# Reading a nanobody interface with MhqR, edit by edit

The target was the HTH-type transcriptional regulator MhqR from Roseovarius.

Target sequence: MSRTPQNLSAWQVLSRTHRRLQSHLDSALKAEGLPPLDVLDALAALDAGTDGQTAKSLEGRLMLPQYGVSRLLDRMEKDGLIRRVADASDKRLKHVHLTETGRATLAAMVQTRDAALDAFLAPRAKPGQLDRITDLLSLLDQDLSEPTSG

Starting nanobody (VHH): QVQLQESGGGLVQAGGSLRLSCAASGQTSGIRYMGWFRQAPGKEREFVALINAASGRTYYADSVQGRFTISRDNAETTVYLQMNSLKPEDTAVYYCAALALNPERPGSIYAYWGQGTQVTVSS

Modelled complex:
Amino acid sequence: MSRTPQNLSAWQVLSRTHRRLQSHLDSALKAEGLPPLDVLDALAALDAGTDGQTAKSLEGRLMLPQYGVSRLLDRMEKDGLIRRVADASDKRLKHVHLTETGRATLAAMVQTRDAALDAFLAPRAKPGQLDRITDLLSLLDQDLSEPTSG
Amino acid sequence: QVQLQESGGGLVQAGGSLRLSCAASGQTSGIRYMGWFRQAPGKEREFVALINAASGRTYYADSVQGRFTISRDNAETTVYLQMNSLKPEDTAVYYCAALALNPERPGSIYAYWGQGTQVTVSS
């Protein structure tokens, strides 16, 4: 018995819902004069690290190609959110650090994103429904992210 | 420009309470957020609490949730941090922050920082 129609429907709804919710959250950030979610993701990744990260290390963490990370970091540096410091032993390698403005901006963005997400989900989804979605998506994500599974 | 002056720091026993104050002066009309960050020796400055000046919505770091309360007085552009059930791990220099939007550069925020006030929690 084929499950292809059910599987395709699940994929299509997930894909569309992700894009629409991401756009909704970007709009909430823009209404506050804050940068978009890709900047939030980069700031959060830098905040989580204990050592300076490089553009290459961020490619994997952000799931972006080199060009995408480079453009994002250029924008963030122009906005004063990060600074890049040459490696002491290899000056072609630069480590990326948050500025204090970057840390403050991240705090405001997290507040705004979380508030918008809560306002959207609370009247539309029951806690049990969110738990089931989280459980399923976490299982799938784990399988796709493991390096030995290819 | 915005100037921020913290007060209320000091030495307190574990389980005790302190209230920090931060008065903003200067060109304060553009401030969208005010909040508190802290920095322990040898560590990065970390987020503690934030309040949106327009909506009054508050957010807290997980490590202080339920113990700390941020509030403000709009008339004087003053922000407070009530710190209860203090732990030795709360020992840090606490910095007031004011975040102003940059209308000329959408997506950019100017951050203003106070000089910091020391909080020391003894066990």
């Amino acid at each position: 018995m084929s499950r292809t129609p059910q599987n395709l429907s699940a994929w299509q709804v997930l894909s569309r819902t992700h894009r629409r919710l991401q756009s909704h959250l970007d709009s909430a950030l823009k209404a506050e004069g804050l940068p978009p979610l890709d900047v939030l993701d980069a700031l959060a990744a830098l905040d989580a690290g204990t050592d300076g990260q490089t553009a290459k290390s961020l490619e994997g963490r952000l799931m972006l190609p080199q060009y995408g990370v480079s453009r994002l970091l250029d924008r963030m540096e122009k906005d004063g959110l990060i600074r890049r410091v040459a490696d002491a032993s290899d000056k072609r390698l630069k480590h990326v650090h948050l500025t204090e403005t970057g840390r403050a901006t991240l705090a405001a963005m997290v507040q705004t994103r979380d508030a918008a997400l809560d306002a959207f989900l609370a009247p539309r989804a029951k806690p049990g429904q969110l738990d089931r979605i989280t459980d399923l998506l976490s299982l799938l994500d784990q399988d796709l992210s493991e390096p030995t599974s290819g | 420009q915005v100037q921020l002056q913290e007060s209320g720091g000091g030495l307190v026993q574990a389980g005790g309470s302190l209230r920090l104050s931060c008065a903003a002066s200067g060109q304060t009309s553009g401030i969208r957020y005010m909040g508190w960050f802290r920095q322990a020796p040898g560590k990065e400055r970390e987020f503690v609490a934030l309040i949106n000046a327009a909506s009054g919505r508050t957010y807290y770091a997980d490590s202080v949730q339920g113990r700390f309360t941020i509030s403000r007085d709009n008339a004087e552009t003053t922000v407070y941090l009530q710190m209860n059930s203090l732990k030795p791990e709360d020992t840090a220099v606490y910095y007031c922050a004011a975040l102003a939007l940059n209308p000329e550069r959408p997506g950019s925020i100017y951050a203003y920082w106070g000089q910091g006030t020391q909080v020391t929690v003894s066990s």

All structures and outcomes here were computed predictions, and none was measured at the bench.

## CDR3 and the surface around target A104 and T105

Once I109R was introduced into CDR3 (numbering is sequential along each chain), the nanobody became a much weaker binder in the prediction. Binder I109 had rested against target L34 and T105, whereas the arginine candidate could not be placed reliably. A likely reason is that a charge is costly to bury against a largely nonpolar patch. The starting design remained the template, the best design so far and the base for the next edit.

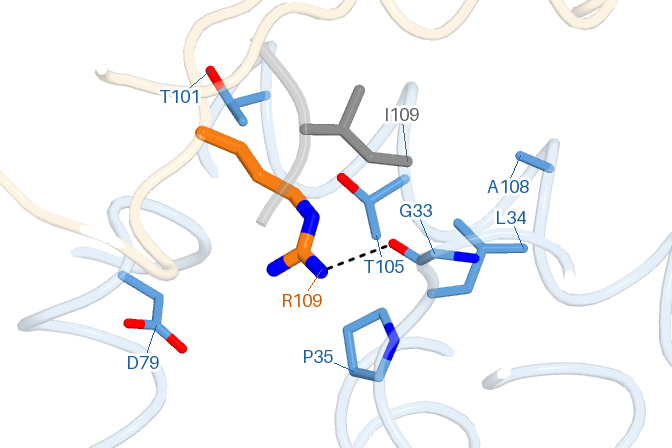
Binder edit I109R, with the old side chain in gray, the new one in orange and target residues, including L34 and T105, in blue. Dashes in these pictures mark polar contacts in a single prediction; the discussion ignores those that don't recur across predictions.

The binder bearing L99F, also in CDR3, was predicted to stick far worse than the template. Binder L99 had lain against target A104, and with phenylalanine no dependable binding mode emerged. An alanine lets a partner come close to its helix, so there may have been too little room for a rigid ring. The edit was dropped.

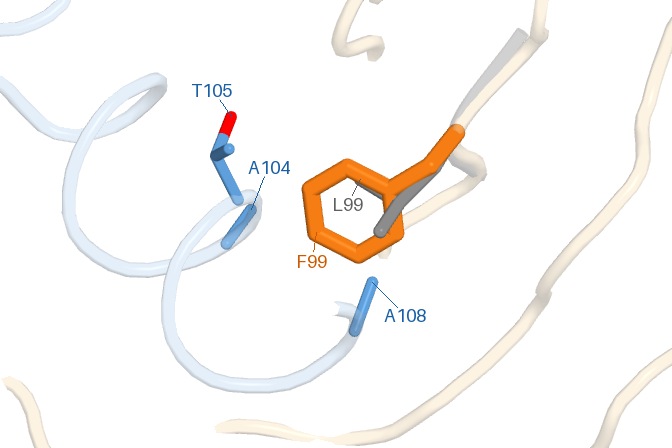
Binder edit L99F laid onto the earlier design's pose, beside target A104, T105 and A108.

## CDR1, CDR2 and the helix around target A108

With Y33T introduced into CDR1, predicted affinity fell steeply. Binder Y33 had covered target A108 and hydrogen-bonded to target E32 and T112, while the threonine candidate had no convincing placement. Threonine keeps a hydroxyl, but it was probably too short to reach those partners or replace the ring's surface. Tyrosine stayed.

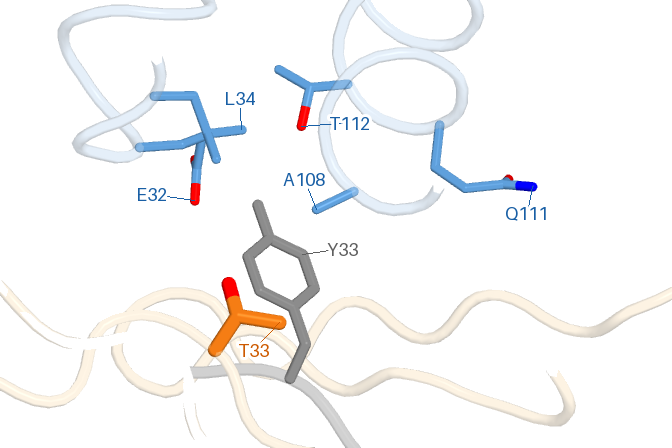
Binder edit Y33T near target E32, A108 and T112.

The candidate combining L50M in CDR2 with G107L in CDR3 showed a large loss of predicted affinity and was discarded. Binder L50 had sat against target A107, A108 and Q111, and binder G107 had only grazed the target loop from G33 to P35. The new complex was too uncertain to interpret. A flexible methionine could have fitted the helix poorly, or replacing glycine could have strained CDR3.

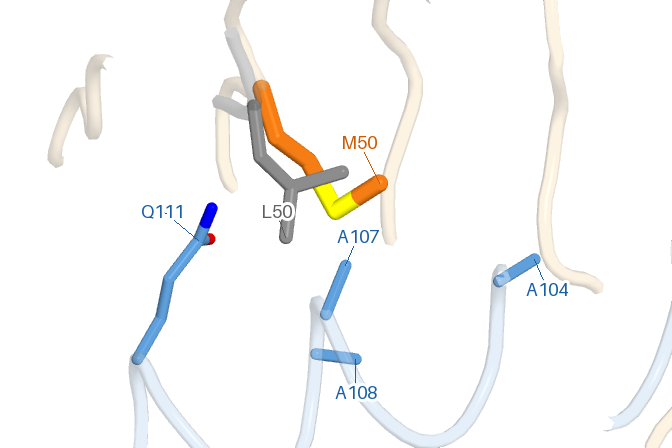
Binder edit L50M near target A107, A108 and Q111.

Once Y33F was introduced, the nanobody was predicted to bind more tightly, and this candidate became the template. Removing the hydroxyl cost the hydrogen bonds to target E32 and T112, but the ring now packed against target E32, L34 and Q111 as well as A108. That suggested the site valued the ring's packing more than its hydrogen bonds, which partly just replace bonds to water.

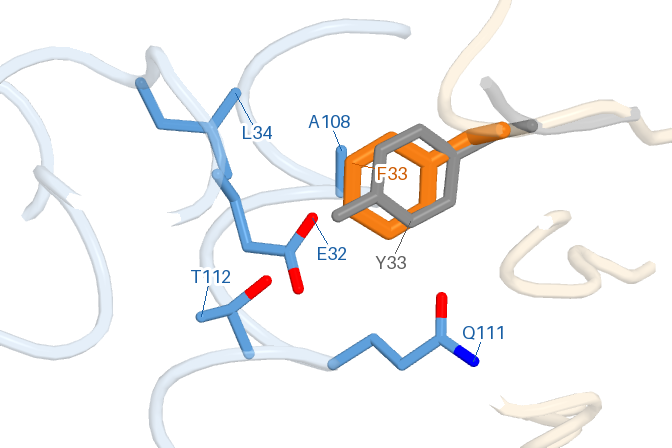
Binder edit Y33F among target E32, L34, A108, Q111 and T112.

The binder bearing L50I and L99T was expected to hold the target far less well than the template, so the pair was set aside. Binder L50 had covered target A107, A108 and Q111, and binder L99 had covered target A104. No trustworthy arrangement was found after the change. The smaller, more polar threonine may have left A104 poorly covered, though this candidate could not separate the edits.

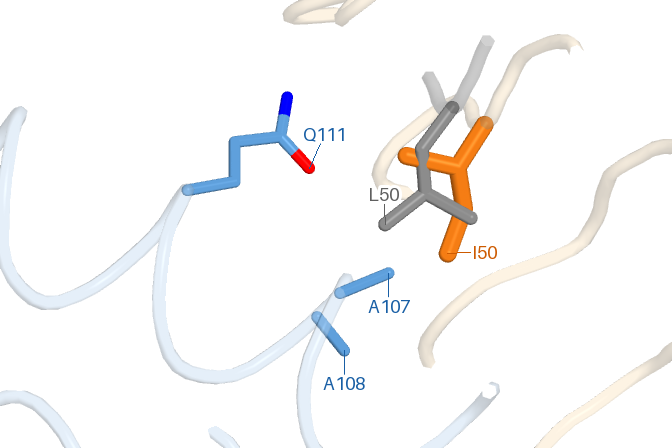
Binder edit L50I beside target A107, A108 and Q111.

With F33W introduced, modelled affinity fell, and phenylalanine was kept. Tryptophan still met target E32 and A108 but no longer L34 or Q111. Binder F37, F47 and R105 picked up contacts with target A107, Q111 and K78, respectively, while binder R57 lost its hold on target Q111, A115 and D118. The larger ring may have nudged the nanobody at the expense of CDR2.

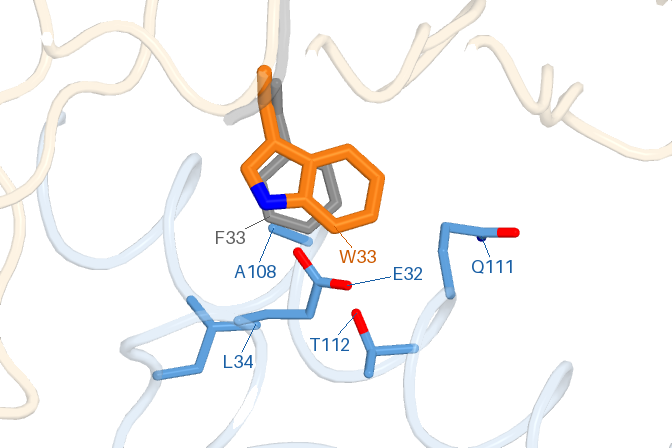
Binder edit F33W with target E32, L34, A108 and Q111.

## The CDR loops along the target helix from T101 to D118

The candidate carrying N52L and T58N in CDR2 and G107E in CDR3 suffered a large predicted loss and was not kept. Binder N52 had hydrogen-bonded to target E32, which leucine could only lean against. Binder positions 58 and 107 gave up their faint contacts with target Q111 and G33. The pose also shifted: binder S55 gained a hydrogen bond to target E32, and binder F33 traded target L34 and Q111 for A104. Putting a nonpolar group beside a carboxylate was one plausible cost, but no edit was isolated.

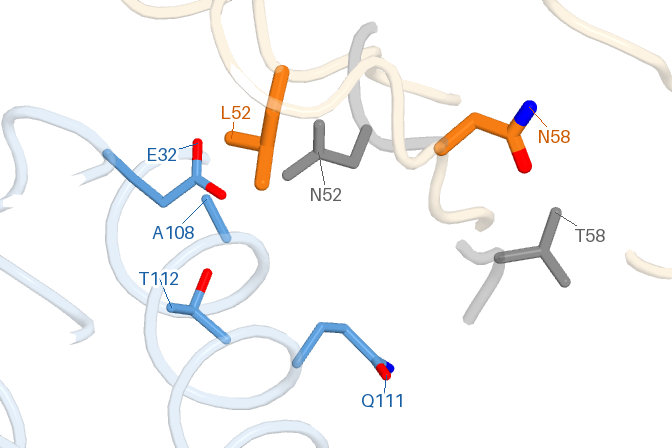
Binder edits N52L and T58N near target E32, Q111 and T112.

Once L99F was introduced again, now on the F33 template, the nanobody became a far weaker predicted binder. Leucine's contact with target A104 again gave way to a complex that could not be placed with confidence. Seeing this in both backgrounds strengthened the inference that the spot suited leucine's shape better than a ring. L99 stayed.

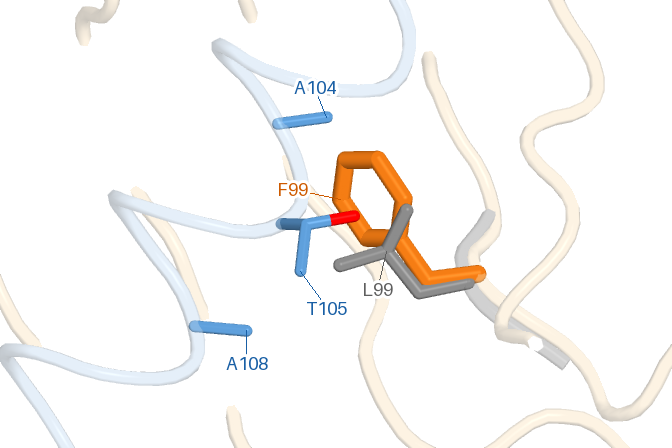
Binder edit L99F beside target A104, T105 and A108.

The binder bearing R57Y in CDR2 and I109L in CDR3 was predicted to stick better than the template and replaced it. Binder Y57 kept the backbone hydrogen bond to target Q111 and the contact with A115, added packing against Q111, and exchanged arginine's salt bridge to target D118 for a hydrogen bond. Tyrosine plausibly suited this stretch by offering a flat face to the helix and a polar tip to the acid. Binder L109 lay against target G33 and L34, whereas isoleucine had touched T105. Elsewhere, binder L50 gained a backbone hydrogen bond to target Q111, and binder Y59 reached target A107. The gain could be credited only to the pair.

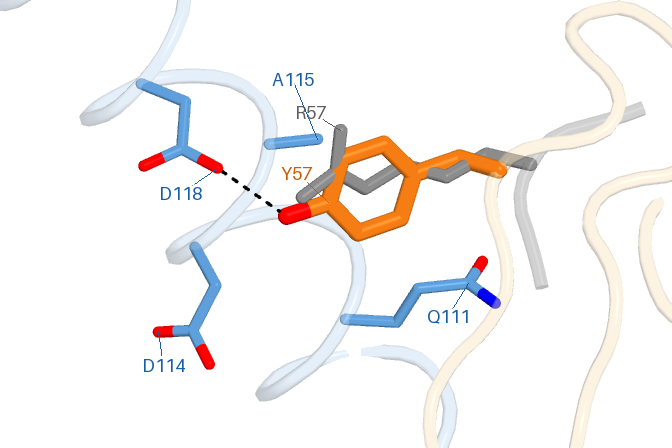
Binder edit R57Y alongside target Q111, D114, A115 and D118.

With F33R in CDR1 and R105K in CDR3 introduced, computed affinity dropped sharply, leaving the template unchanged. Binder F33 had packed among target E32, L34, A108 and Q111, while binder R105 had formed a salt bridge with target D79 and a hydrogen bond to the backbone of target K78. The candidate gave no reliable structure. Arginine may have been a poor substitute for the ring despite the nearby acid, and lysine may not have reproduced arginine's reach.

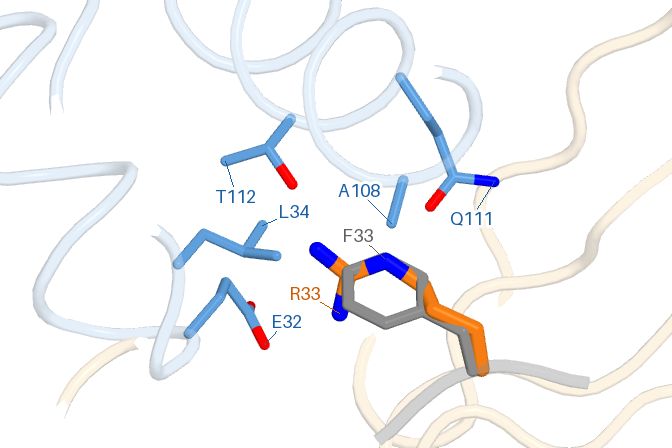
Binder edit F33R laid onto the earlier design's pose, near target E32, L34, A108 and Q111.

The L99K candidate showed a large loss of predicted affinity and was dropped. Leucine had sat on target A104, but the nanobody now adopted a different pose, with lysine touching and hydrogen-bonding to target Q142. The original site probably offered the charge no partner. The new hydrogen bond therefore said little about the quality of the interface.

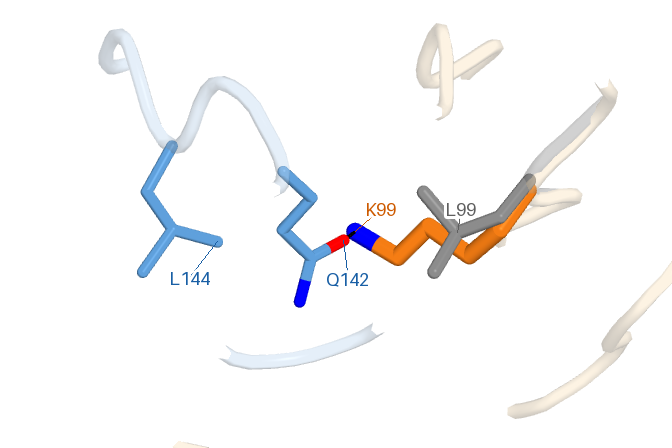
Binder edit L99K with the old binder laid onto the new pose, near target Q142 and L144.

Once L50I, G107N and A111V were introduced together, the nanobody became a tighter binder in the prediction, and all three edits entered the template. In CDR3, binder V111 kept alanine's contact with target T101 and added A104, perhaps filling a small gap, while binder N107 only brushed target K30 and the G33 to P35 loop. In CDR2, binder I50 held target A107 and A108 but let go of Q111. That glutamine gained a hydrogen bond from binder N52 while losing its packing with binder F33 and its backbone hydrogen bond with binder Y57. Binder E44 also stopped packing against target R103.

These mixed changes did not single out a cause. They did show that I50 could be accommodated, which made L99T the likelier problem in the earlier pairing, although the background had changed.

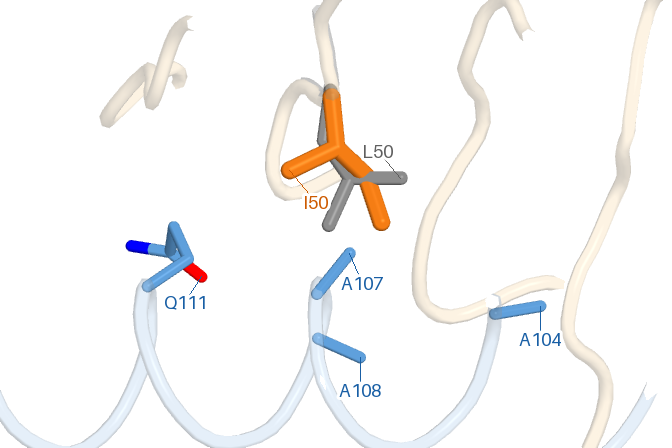
Binder edit L50I facing target A104, A107, A108 and Q111.

## Binder position 33 and the target segment from E32 to P35

The binder bearing F33I was predicted to stick far worse than the template and was discarded. Phenylalanine had spanned target E32, L34 and A108, but isoleucine reached only A108. Binder I50 also lost target A108, and binder N52 lost its hydrogen bond to target Q111. Hydrophobicity alone seemed insufficient here without the reach and flat shape of the ring.

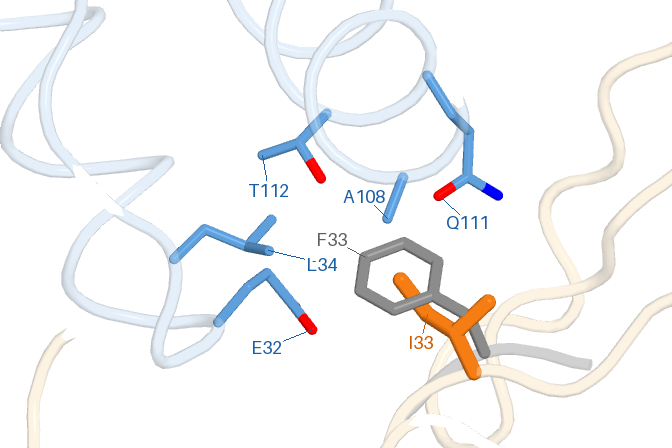
Binder edit F33I near target E32, L34, A108 and Q111.

With F33Y introduced, predicted affinity held about steady, so the template kept phenylalanine. Tyrosine preserved the packing against target E32, L34 and A108 and added a hydrogen bond to target T112, for no clear benefit. Phenylalanine's earlier advantage thus appeared to depend on context, perhaps because tyrosine now achieved the packing it had lacked in the starting design.

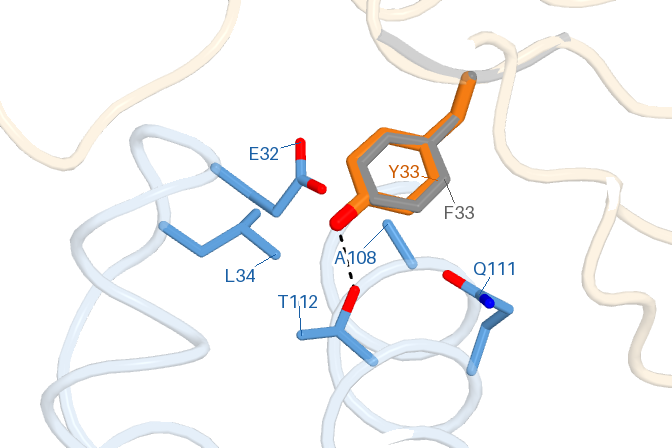
Binder edit F33Y with target E32, L34, A108 and T112.

The candidate with S108A and L109E in CDR3 took a large loss in modelled affinity and went no further. Binder S108 had shared a backbone-to-backbone hydrogen bond with target G33, and binder L109 had packed against target G33 and L34. Both replacements merely skimmed that loop, and binder Y59 lost target A107. Since alanine can make the same backbone bond, its loss suggested that CDR3 had moved. A poorly tolerated charge at 109 would echo I109R, but S108A may have contributed.

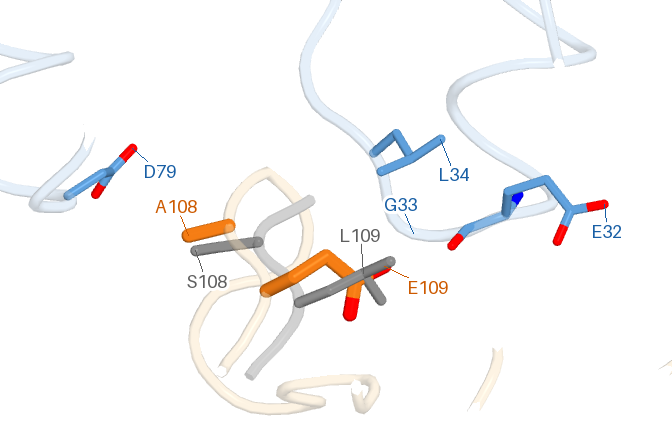
Binder edits L109E and S108A near target E32, G33, L34 and D79.

Once F33L, Y59I and N107M were introduced, one in each CDR, the nanobody became a much weaker predicted binder, and none was retained. Binder F33 had covered target E32, L34 and A108, binder Y59 had lain along target A107, V110 and Q111, and binder N107 had made only glancing contact. The candidate could not be positioned with any certainty. Losing both aromatic faces was a plausible cause, though the methionine could not be ruled out.

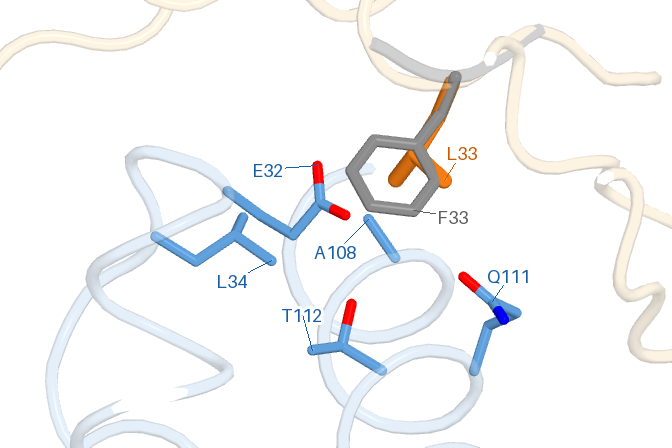
Binder edit F33L laid onto the earlier design's pose, beside target E32, L34 and A108.

## The interface as a whole

The best design carried Y33F, L50I, R57Y, G107N, I109L and A111V, and it was predicted to bind far better than the starting nanobody.

Final sequence: QVQLQESGGGLVQAGGSLRLSCAASGQTSGIRFMGWFRQAPGKEREFVAIINAASGYTYYADSVQGRFTISRDNAETTVYLQMNSLKPEDTAVYYCAALALNPERPNSLYVYWGQGTQVTVSS

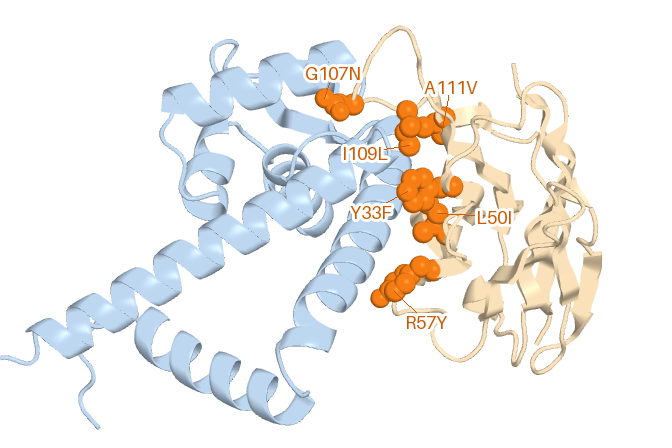
The whole final complex, with the target in pale blue, the binder in pale orange and the side chains that differ from the start as orange spheres.

The predictions favored close, mostly nonpolar coverage of the target helix face formed by A104, A107 and A108. The clearest preferences on the binder were a single aromatic ring at 33, either phenylalanine or tyrosine, and leucine at 99. Leucine or isoleucine suited 50 and 109, and valine at 111 and tyrosine at 57 belonged to improved candidates, though never as lone edits. Binder Y59 and framework residues F37, F47 and W113 completed the packing along the helix.

Around that core, the favored design kept polar partners for polar groups: binder R32 and N52 for target E32, binder R45 for target E100, and binder Y57 for target D118. Binder R105 and S108 bonded to the target backbone at K78 and G33. None of these contacts was tested in isolation.

The predictions argued against charge at binder 99 or 109, phenylalanine at 99, and either a smaller nonaromatic side chain or the bulkier tryptophan at 33. They favored preserving the shape of the nonpolar core, with charged groups left at the rim where they had partners.